Mutational analysis of a nanobody against a YkoF domain protein

The target was the thiamin/hydroxymethyl pyrimidine-binding YkoF putative domain-containing protein from Clostridia.

Target sequence: MPSCQFSLYPLGTGDLSPIIDKALEQLKDMGLQYEMGNMSTVFYGSSEEVFTALKRMYEAVSMHPVVMNFTVSNACPVAPKGKDKS

Starting nanobody, numbered sequentially: QVQLVESGGGLVQAGGSLRLSCAASGSIIKFDTLGWYRQAPGKQREVVATSSSSGNNFYADSVKGRFTISRDNDKNTVDLQMNNLKPEDTADYYCRALHYEYYSYFSSYWGQGTQVTVSS

Backbone model:
């Protein structure tokens, strides 16, 4: 299953939390699993889900000057950490 | 505790319509995201559509314009209206409910599935 690591760097603002929250909302809207780290966020999905989410996140914050850096891999063996109850 | 029950699957001719329904029982938790996923024989499970508690929806490209997701938070249900069905829509369809917790934690629940078969 593909994974994506991304970092979001809003430029010219000291309060990053509202901008990062807008990006994370896009992942939640799509039902995607994600893990926040200190410097980046990793999320998981199909190729369609990953690239759609990247586009949505970028668009959701693009009224700000931003840099978005991301890496997509289909070879990462990392399993999602969330609880999947059935 | 939480159980998701799908209904509405069956056999339909190409071009036809079906409505899938999913009801959550055993919990009053308001889920952040409800969704429909499908798995055809020999393929990986894929997203069909999701509906967030804020009213935002996502549709896979393969179903845009043909399928409509809707949710009723009072009844704790999520429905999928499937129109203009194609043989490639043949799959087991699964309901999923998802509640995001702080940071990286979340709870995810799956239904048992309902079969949809679209004949040419």
């Amino acid at each position: 299953m593909p994974s994506c690591q991304f970092s979001l760097y809003p430029l010219g603002t000291g309060d990053l939390s509202p901008i990062i929250d807008k990006a994370l909302e896009q992942l939640k809207d799509m039902g995607l699993q994600y893990e926040m780290g200190n410097m980046s966020t990793v999320f998981y999905g199909s190729s369609e889900e990953v690239f759609t989410a990247l586009k949505r996140m970028y668009e959701a914050v693009s009224m700000h000057p931003v840099v978005m850096n991301f890496t997509v891999s289909n070879a990462c063996p990392v399993a999602p950490k969330g609880k999947d109850k059935s | 505790q939480v159980q998701l029950v799908e209904s509405g699957g069956g056999l339909v001719q190409a071009g036809g319509s079906l409505r899938l329904s999913c009801a959550a029982s055993g919990s009053i938790i308001k889920f952040d995201t409800l969704g429909w996923y499908r798995q055809a024989p020999g393929k990986q499970r894929e997203v069909v559509a999701t509906s967030s508690s804020s009213g935002n929806n996502f549709y896979a490209d393969s179903v845009k314009g043909r399928f409509t997701i809707s949710r009723d938070n009072d009844k704790n249900t999520v429905d999928l209206q499937m129109n203009n069905l194609k043989p490639e829509d043949t799959a087991d369809y699964y309901c999923r409910a998802l509640h995001y917790e702080y940071y990286s934690y979340f709870s995810s629940y799956w239904g048992q599935g309902t079969q949809v078969t679209v004949s040419s």

All structures and effects reported here were computed with a structural model and, however plausible, have not been verified by experiment.

1. The first variant was F58Y/S108G. In CDR2, Phe58 lay against target Met30, Thr52 and Arg56, while Ser108 in CDR3 grazed target Asp84, Lys85 and Ser86. The pair was predicted to diminish binding, and the starting design remained the incumbent. The variant could not be placed reliably, leaving the cause open.

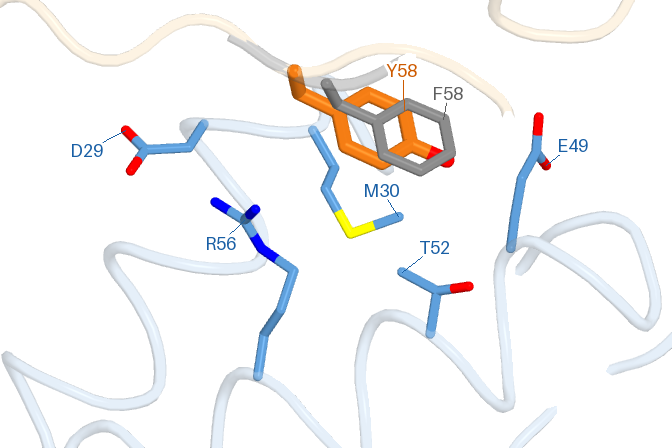
F58Y beside target Met30, Thr52 and Arg56, with the old side chain gray, the new one orange and target residues blue. Throughout, dashed lines are the polar contacts of just the one model drawn; a bond that most other predictions lack is treated as absent in the text.

2. S52T/F106G altered CDR2 Ser52, which hydrogen-bonded to target Asp29, and CDR3 Phe106, which rested on target Gln33 and Gly82. Binding was predicted to diminish. No dependable pose emerged; the missing ring or crowding by threonine's methyl group could have been responsible.

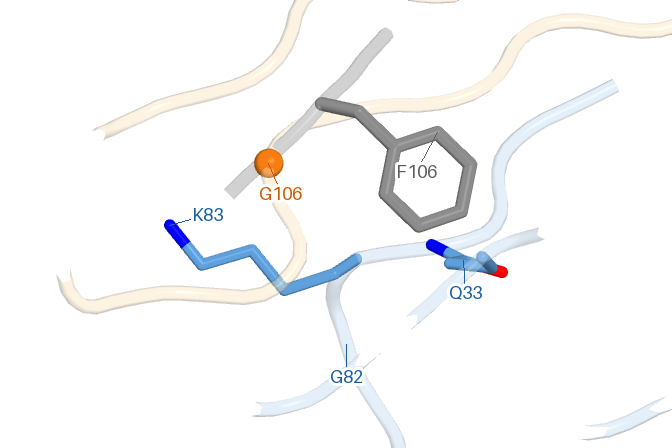
F106G near target Gln33, Gly82 and Lys83.

3. N56T/S107T changed CDR2 Asn56, another hydrogen-bond partner of target Asp29, and CDR3 Ser107, which brushed target Lys83 and Lys85. Predicted binding was essentially unchanged, so the incumbent stayed. Binder Thr50, Ser52 and Thr56 all lacked the earlier bonds to Asp29, but Thr107 settled against Lys85 and binder Trp110 bonded to that lysine's backbone. Gains and losses may have cancelled.

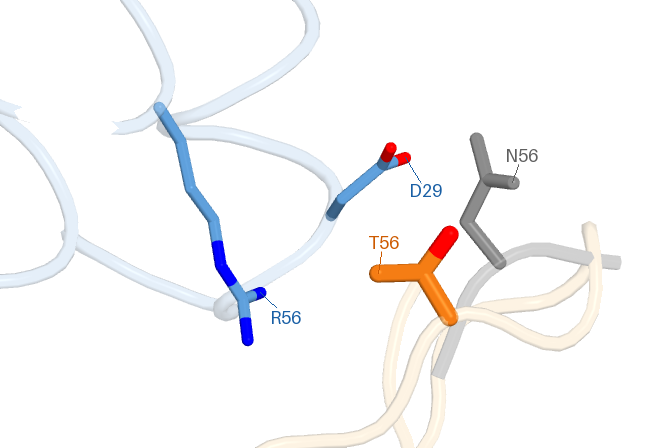
N56T beside target Asp29 and Arg56.

4. Both mutations of R96Y/Y109Q fell in CDR3, where Arg96 bonded to the backbone of target Gly31 and Tyr109 leaned on target Lys85. Together they were predicted to diminish binding sharply. The model found no convincing complex, perhaps because tyrosine could not reproduce arginine's flexible reach, or because glutamine offered the lysine no ring.

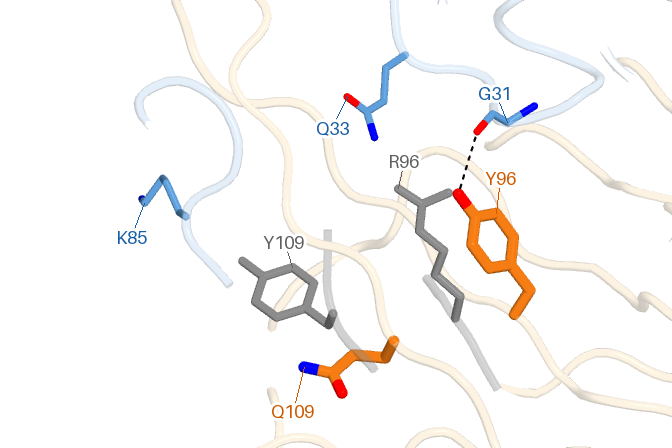
R96Y/Y109Q with target Gly31, Gln33 and Lys85.

5. S54T/S107G replaced two peripheral serines: Ser54 in CDR2 skimmed target Glu25 and Asp29, and Ser107 skimmed target Lys83 and Lys85. The variant was predicted to diminish binding. Thr54 made no lasting contact and Gly107 scarcely reached Lys83. Although binder Trp110 gained a backbone bond, binder Asn57 and Ser104 lost their bonds to target Arg56 and Met36. Glycine may have loosened CDR3.

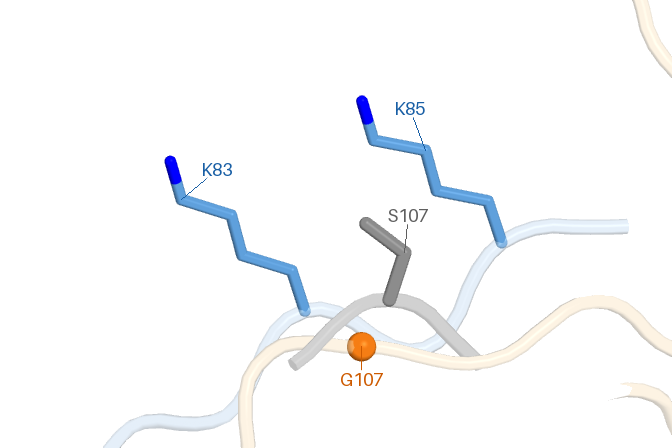
S107G near target Lys83 and Lys85.

6. S54P/F58W combined a mutation of Ser54, at the margin of target Glu25 and Asp29, with one of Phe58, seated on target Met30, Thr52 and Arg56. Predicted binding diminished greatly, and no trustworthy pose was obtained. Proline might have distorted CDR2, or tryptophan might have been too bulky to sit as phenylalanine had.

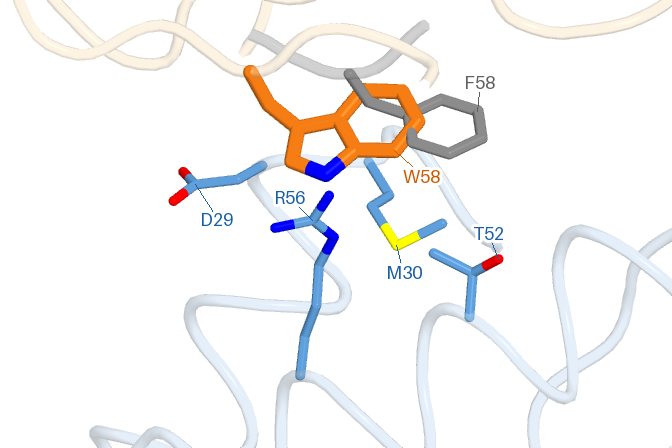
F58W among target Asp29, Met30, Thr52 and Arg56.

7. T50H/N56H introduced two histidines into CDR2. Thr50 had bonded to the backbone of target Asp29 and touched Met30, and Asn56 had bonded to Asp29 itself. The pair was predicted to diminish binding severely. Its placement was uncertain, but two imidazole rings plausibly crowded a site that suited small polar groups.

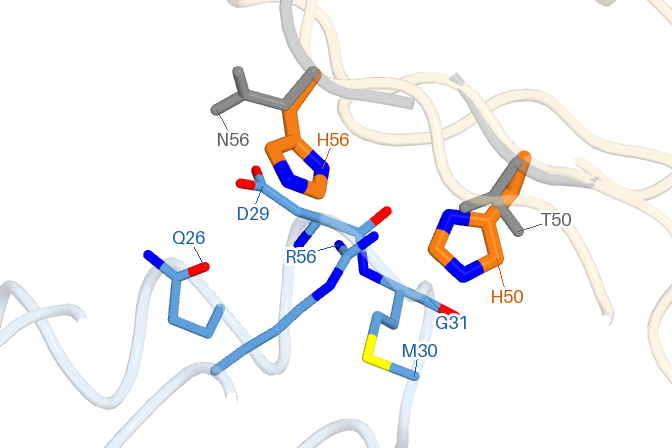
T50H/N56H laid onto the earlier design's pose, near target Asp29, Met30 and Arg56.

8. Y100N/Y109N exchanged two CDR3 tyrosines. Tyr100 lay against target Lys28 and Tyr34 and bonded to the backbone of Leu32, while Tyr109 met target Lys85. A large loss of binding was predicted, with no credible pose. Asparagine was probably too short to replace the rings' broad surfaces or reach the Leu32 backbone.

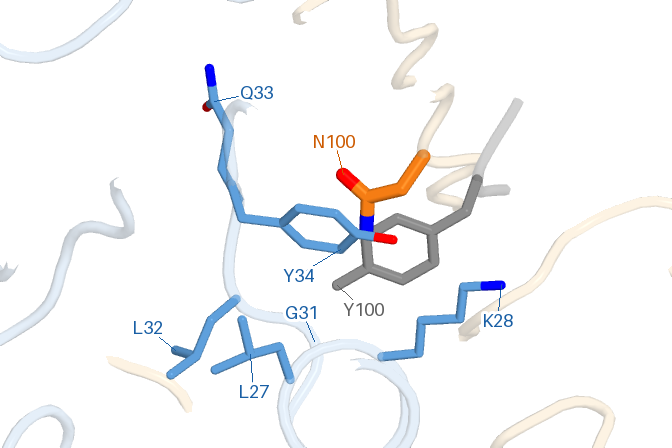
Y100N with target Lys28, Leu32 and Tyr34.

9. F58Y/F106S altered Phe58, on target Met30, Thr52 and Arg56, and Phe106, on target Gln33 and Gly82. It was predicted to leave binding about level and was not adopted. The nanobody shifted: Tyr58 kept Met30 and Arg56, and Ser106 hydrogen-bonded to Gln33 and the backbone of target Tyr34. These polar contacts may have compensated for the ring and for bonds lost by binder Asn57 and Asp61.

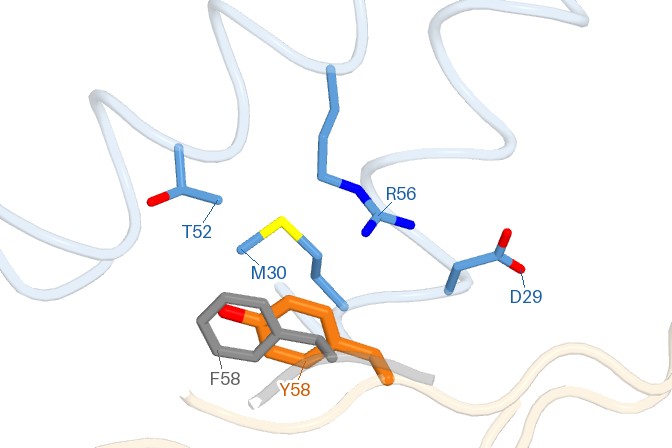
F58Y beside target Met30, Thr52 and Arg56.

10. In S104A/S107K, the original CDR3 Ser104 touched target Glu35 and bonded to the backbone of Met36, whereas Ser107 only brushed target Lys83 and Lys85. The mutations were predicted to diminish binding markedly. No pose was well supported. Alanine lacked the bonding hydroxyl, and the added lysine may have been repelled by the target's two.

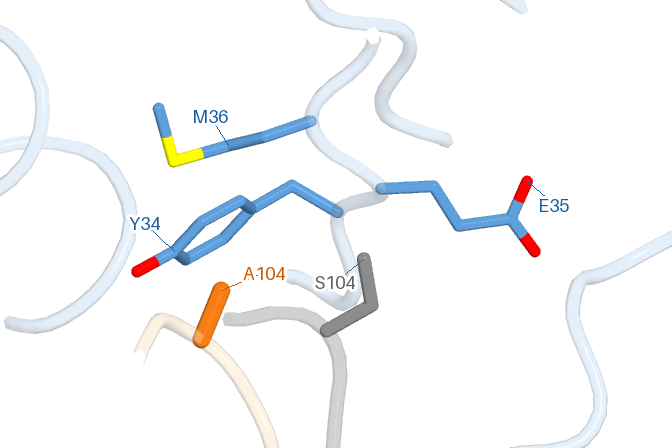
S104A against target Tyr34, Glu35 and Met36.

11. Y59F/Y100R changed CDR2 Tyr59, in faint contact with target Glu48, and Tyr100, which engaged target Lys28, Leu32 and Tyr34. Binding was predicted to diminish steeply. The complex could not be modelled with confidence, though losing the ring at 100 and bringing a positive charge near Lys28 offered a possible explanation.

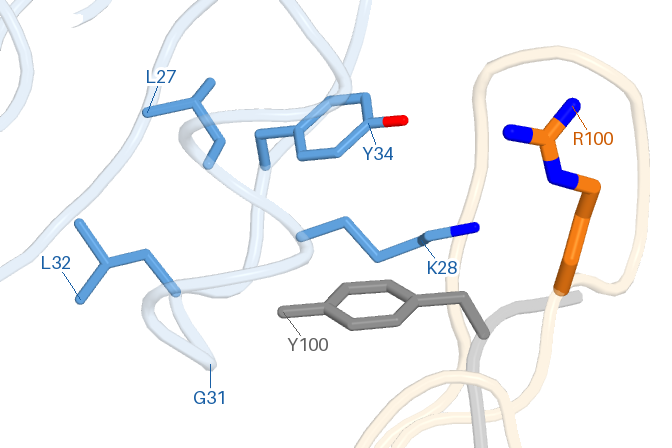
Y100R near target Lys28, Leu32 and Tyr34.

12. F106S/S108H replaced Phe106, which covered target Gln33 and Gly82, and Ser108, at the edge of target Asp84, Lys85 and Ser86. This variant was predicted to diminish binding and yielded no reliable pose. Since F106S had been tolerated alongside F58Y, suspicion fell on the bulkier histidine, although it was never tested alone.

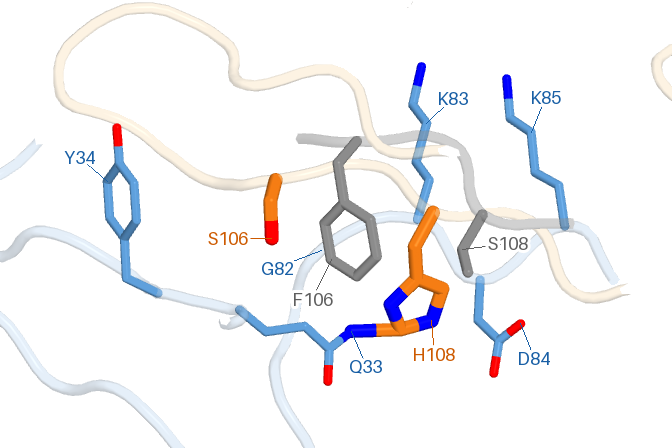
F106S/S108H with target Gln33, Gly82, Asp84 and Lys85.

13. F58Y/Y105T paired the mutation of Phe58, on target Met30, Thr52 and Arg56, with one at CDR3 Tyr105, which had no persistent target contact. The combination was predicted to boost binding and became the incumbent. Tyr58 retained all three partners, Thr105 stayed clear of the target, and binder Thr33 and Arg96 lost contacts with target Gly31. The contacts did not explain the gain, and F58Y had not improved its earlier pairings.

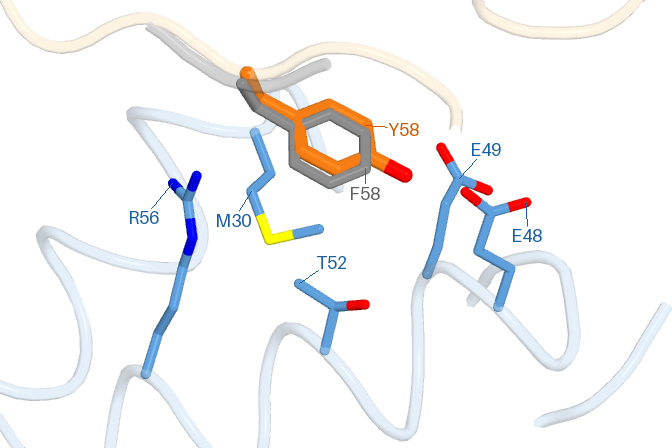
F58Y among target Met30, Glu49, Thr52 and Arg56.

14. L98I/Y103R was built on this new incumbent. In CDR3, Leu98 rested on target Gly31, and Tyr103 lightly touched target Tyr34 and Met36. The model predicted a further boost in binding, and both mutations were carried forward. Ile98 kept Gly31, Arg103 lay against Met36, and binder Trp110 reached target Ser86. Arginine's long aliphatic stem may have suited the methionine, though isoleucine's contribution could not be separated.

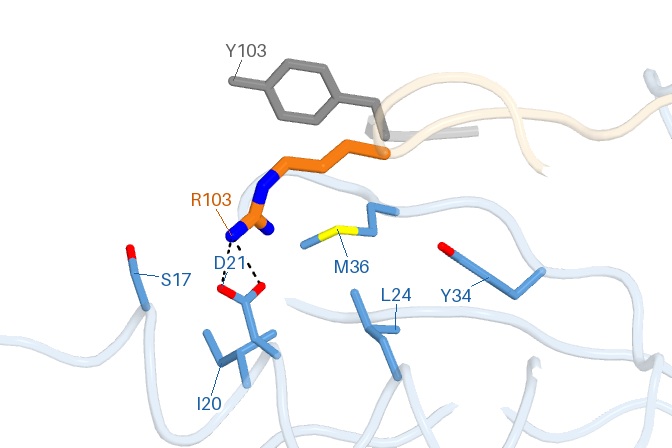
Y103R near target Asp21, Tyr34 and Met36.

15. S52T/N56R changed Ser52 and Asn56, both hydrogen-bonded to target Asp29. It was predicted to diminish binding substantially, so the incumbent stood. The binder's new Arg56 formed a salt bridge with Asp29 and touched target Glu25, but its Thr52 made no hydrogen bond. Binder Thr50, Asn57 and Tyr58 each lost a contact, suggesting that the larger side chains unseated CDR2 despite the favorable charge.

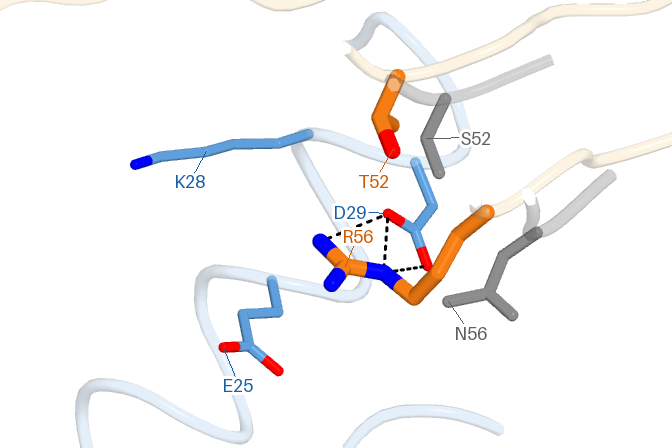
S52T/N56R beside target Glu25, Lys28 and Asp29.

16. Y100H/Y109F altered Tyr100, nestled against target Lys28, Leu32 and Tyr34, and Tyr109, now only grazing target Lys85. Predicted binding diminished sharply. His100 kept Lys28 and Tyr34 but lost Leu32 and its backbone bond, while Phe109 lay against Lys85. Binder Tyr58 and Trp110 also shed contacts. The shorter ring at 100 probably could not span the site, though position 109 had lost a hydroxyl too.

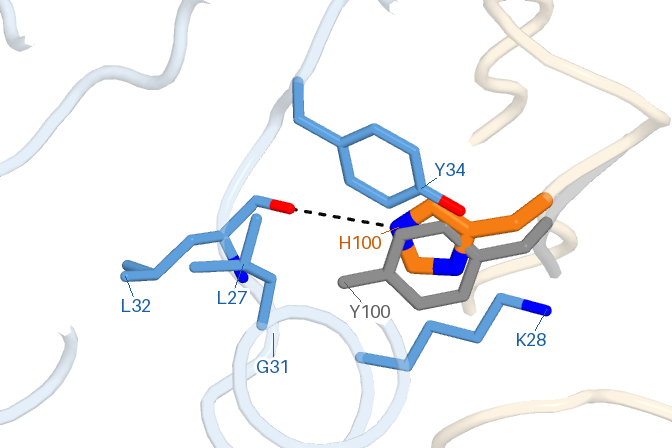
Y100H with target Lys28, Leu32 and Tyr34.

17. R96H/S107K replaced Arg96, by now only marginally in touch with target Gly31 and Asp84, and Ser107, which brushed target Lys83. The pair was predicted to diminish binding greatly. Both new residues remained peripheral, but contacts rearranged elsewhere, with losses at binder Asn57, Tyr58 and Ile98 and gains at binder Thr33, Tyr37 and Val47. Removing positive charge near Asp84 while adding it near Lys83 may have been unfavorable.

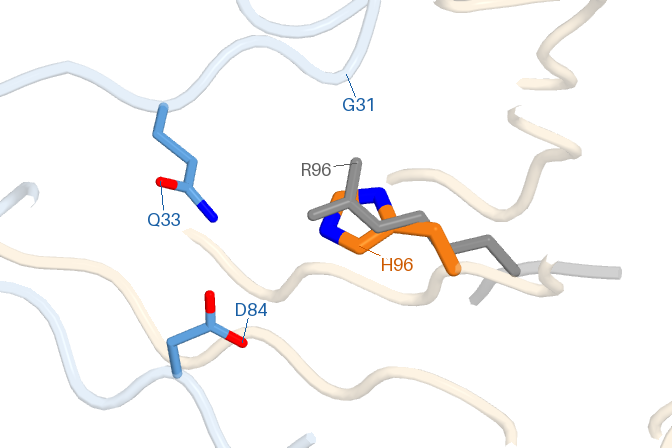
R96H near target Gly31, Gln33 and Asp84.

18. Y58W/F106M changed Tyr58, on target Met30, Thr52 and Arg56, and Phe106, which touched target Gln33 and bonded backbone to backbone with Lys83. Binding was predicted to diminish, and the incumbent was retained. Met106 preserved both interactions, and Trp58 added target Glu49. However, binder Thr50, Asn56 and Asn57 each lost a contact, as if the larger ring had displaced its CDR2 neighbors.

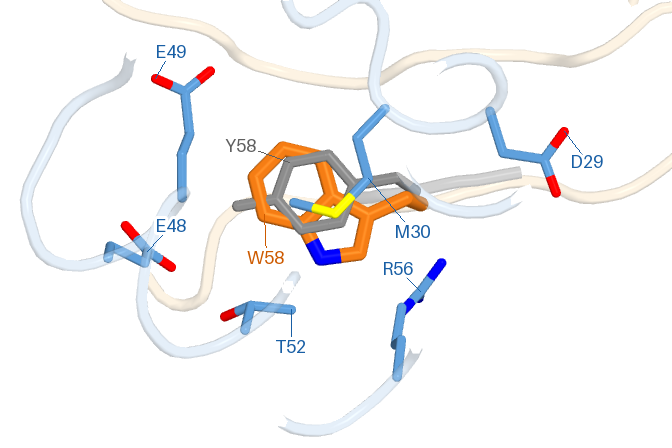
Y58W among target Met30, Glu49, Thr52 and Arg56.

The best design was therefore variant 14, carrying F58Y/L98I/Y103R/Y105T. It was predicted to bind far better than the starting nanobody, with moderate confidence in the modelled interface.

Final sequence: QVQLVESGGGLVQAGGSLRLSCAASGSIIKFDTLGWYRQAPGKQREVVATSSSSGNNYYADSVKGRFTISRDNDKNTVDLQMNNLKPEDTADYYCRAIHYEYRSTFSSYWGQGTQVTVSS

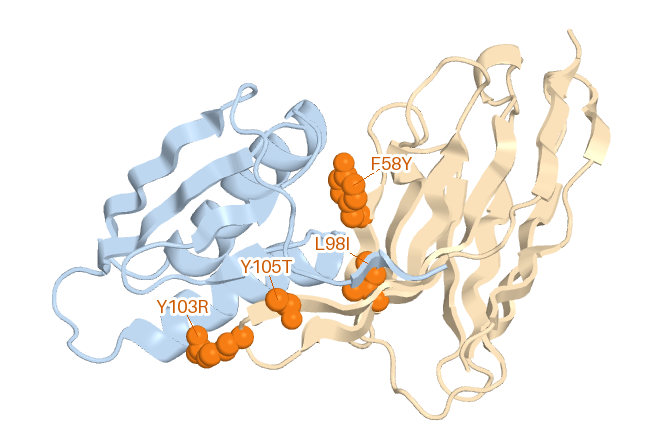
The final complex, with the target pale blue, the binder pale orange and side chains differing from the start as orange spheres.

The predictions favored small polar side chains around target Asp29, supplied by binder Thr50, Ser52 and Asn56, and a single aromatic ring at 58, finally tyrosine, across target Met30, Thr52 and Arg56. In CDR3 they favored Tyr100, whose ring and hydroxyl could serve target Lys28, Leu32 and Tyr34 together, an aliphatic residue at 98 over target Gly31, and Arg103 against target Met36. Binder Phe106 and Ser108 held the target's Lys83 to Lys85 stretch through backbone bonds, with Ser108 and framework Trp110 also bonding to target Asp84.

The predictions disfavored histidine or arginine in the group facing Asp29, even when a salt bridge formed, as well as tryptophan at 58, lysine at 107, and every replacement tried for Arg96, Tyr100, Ser108 or Tyr109. Because all mutations came in pairs, these preferences remained inferences about individual positions.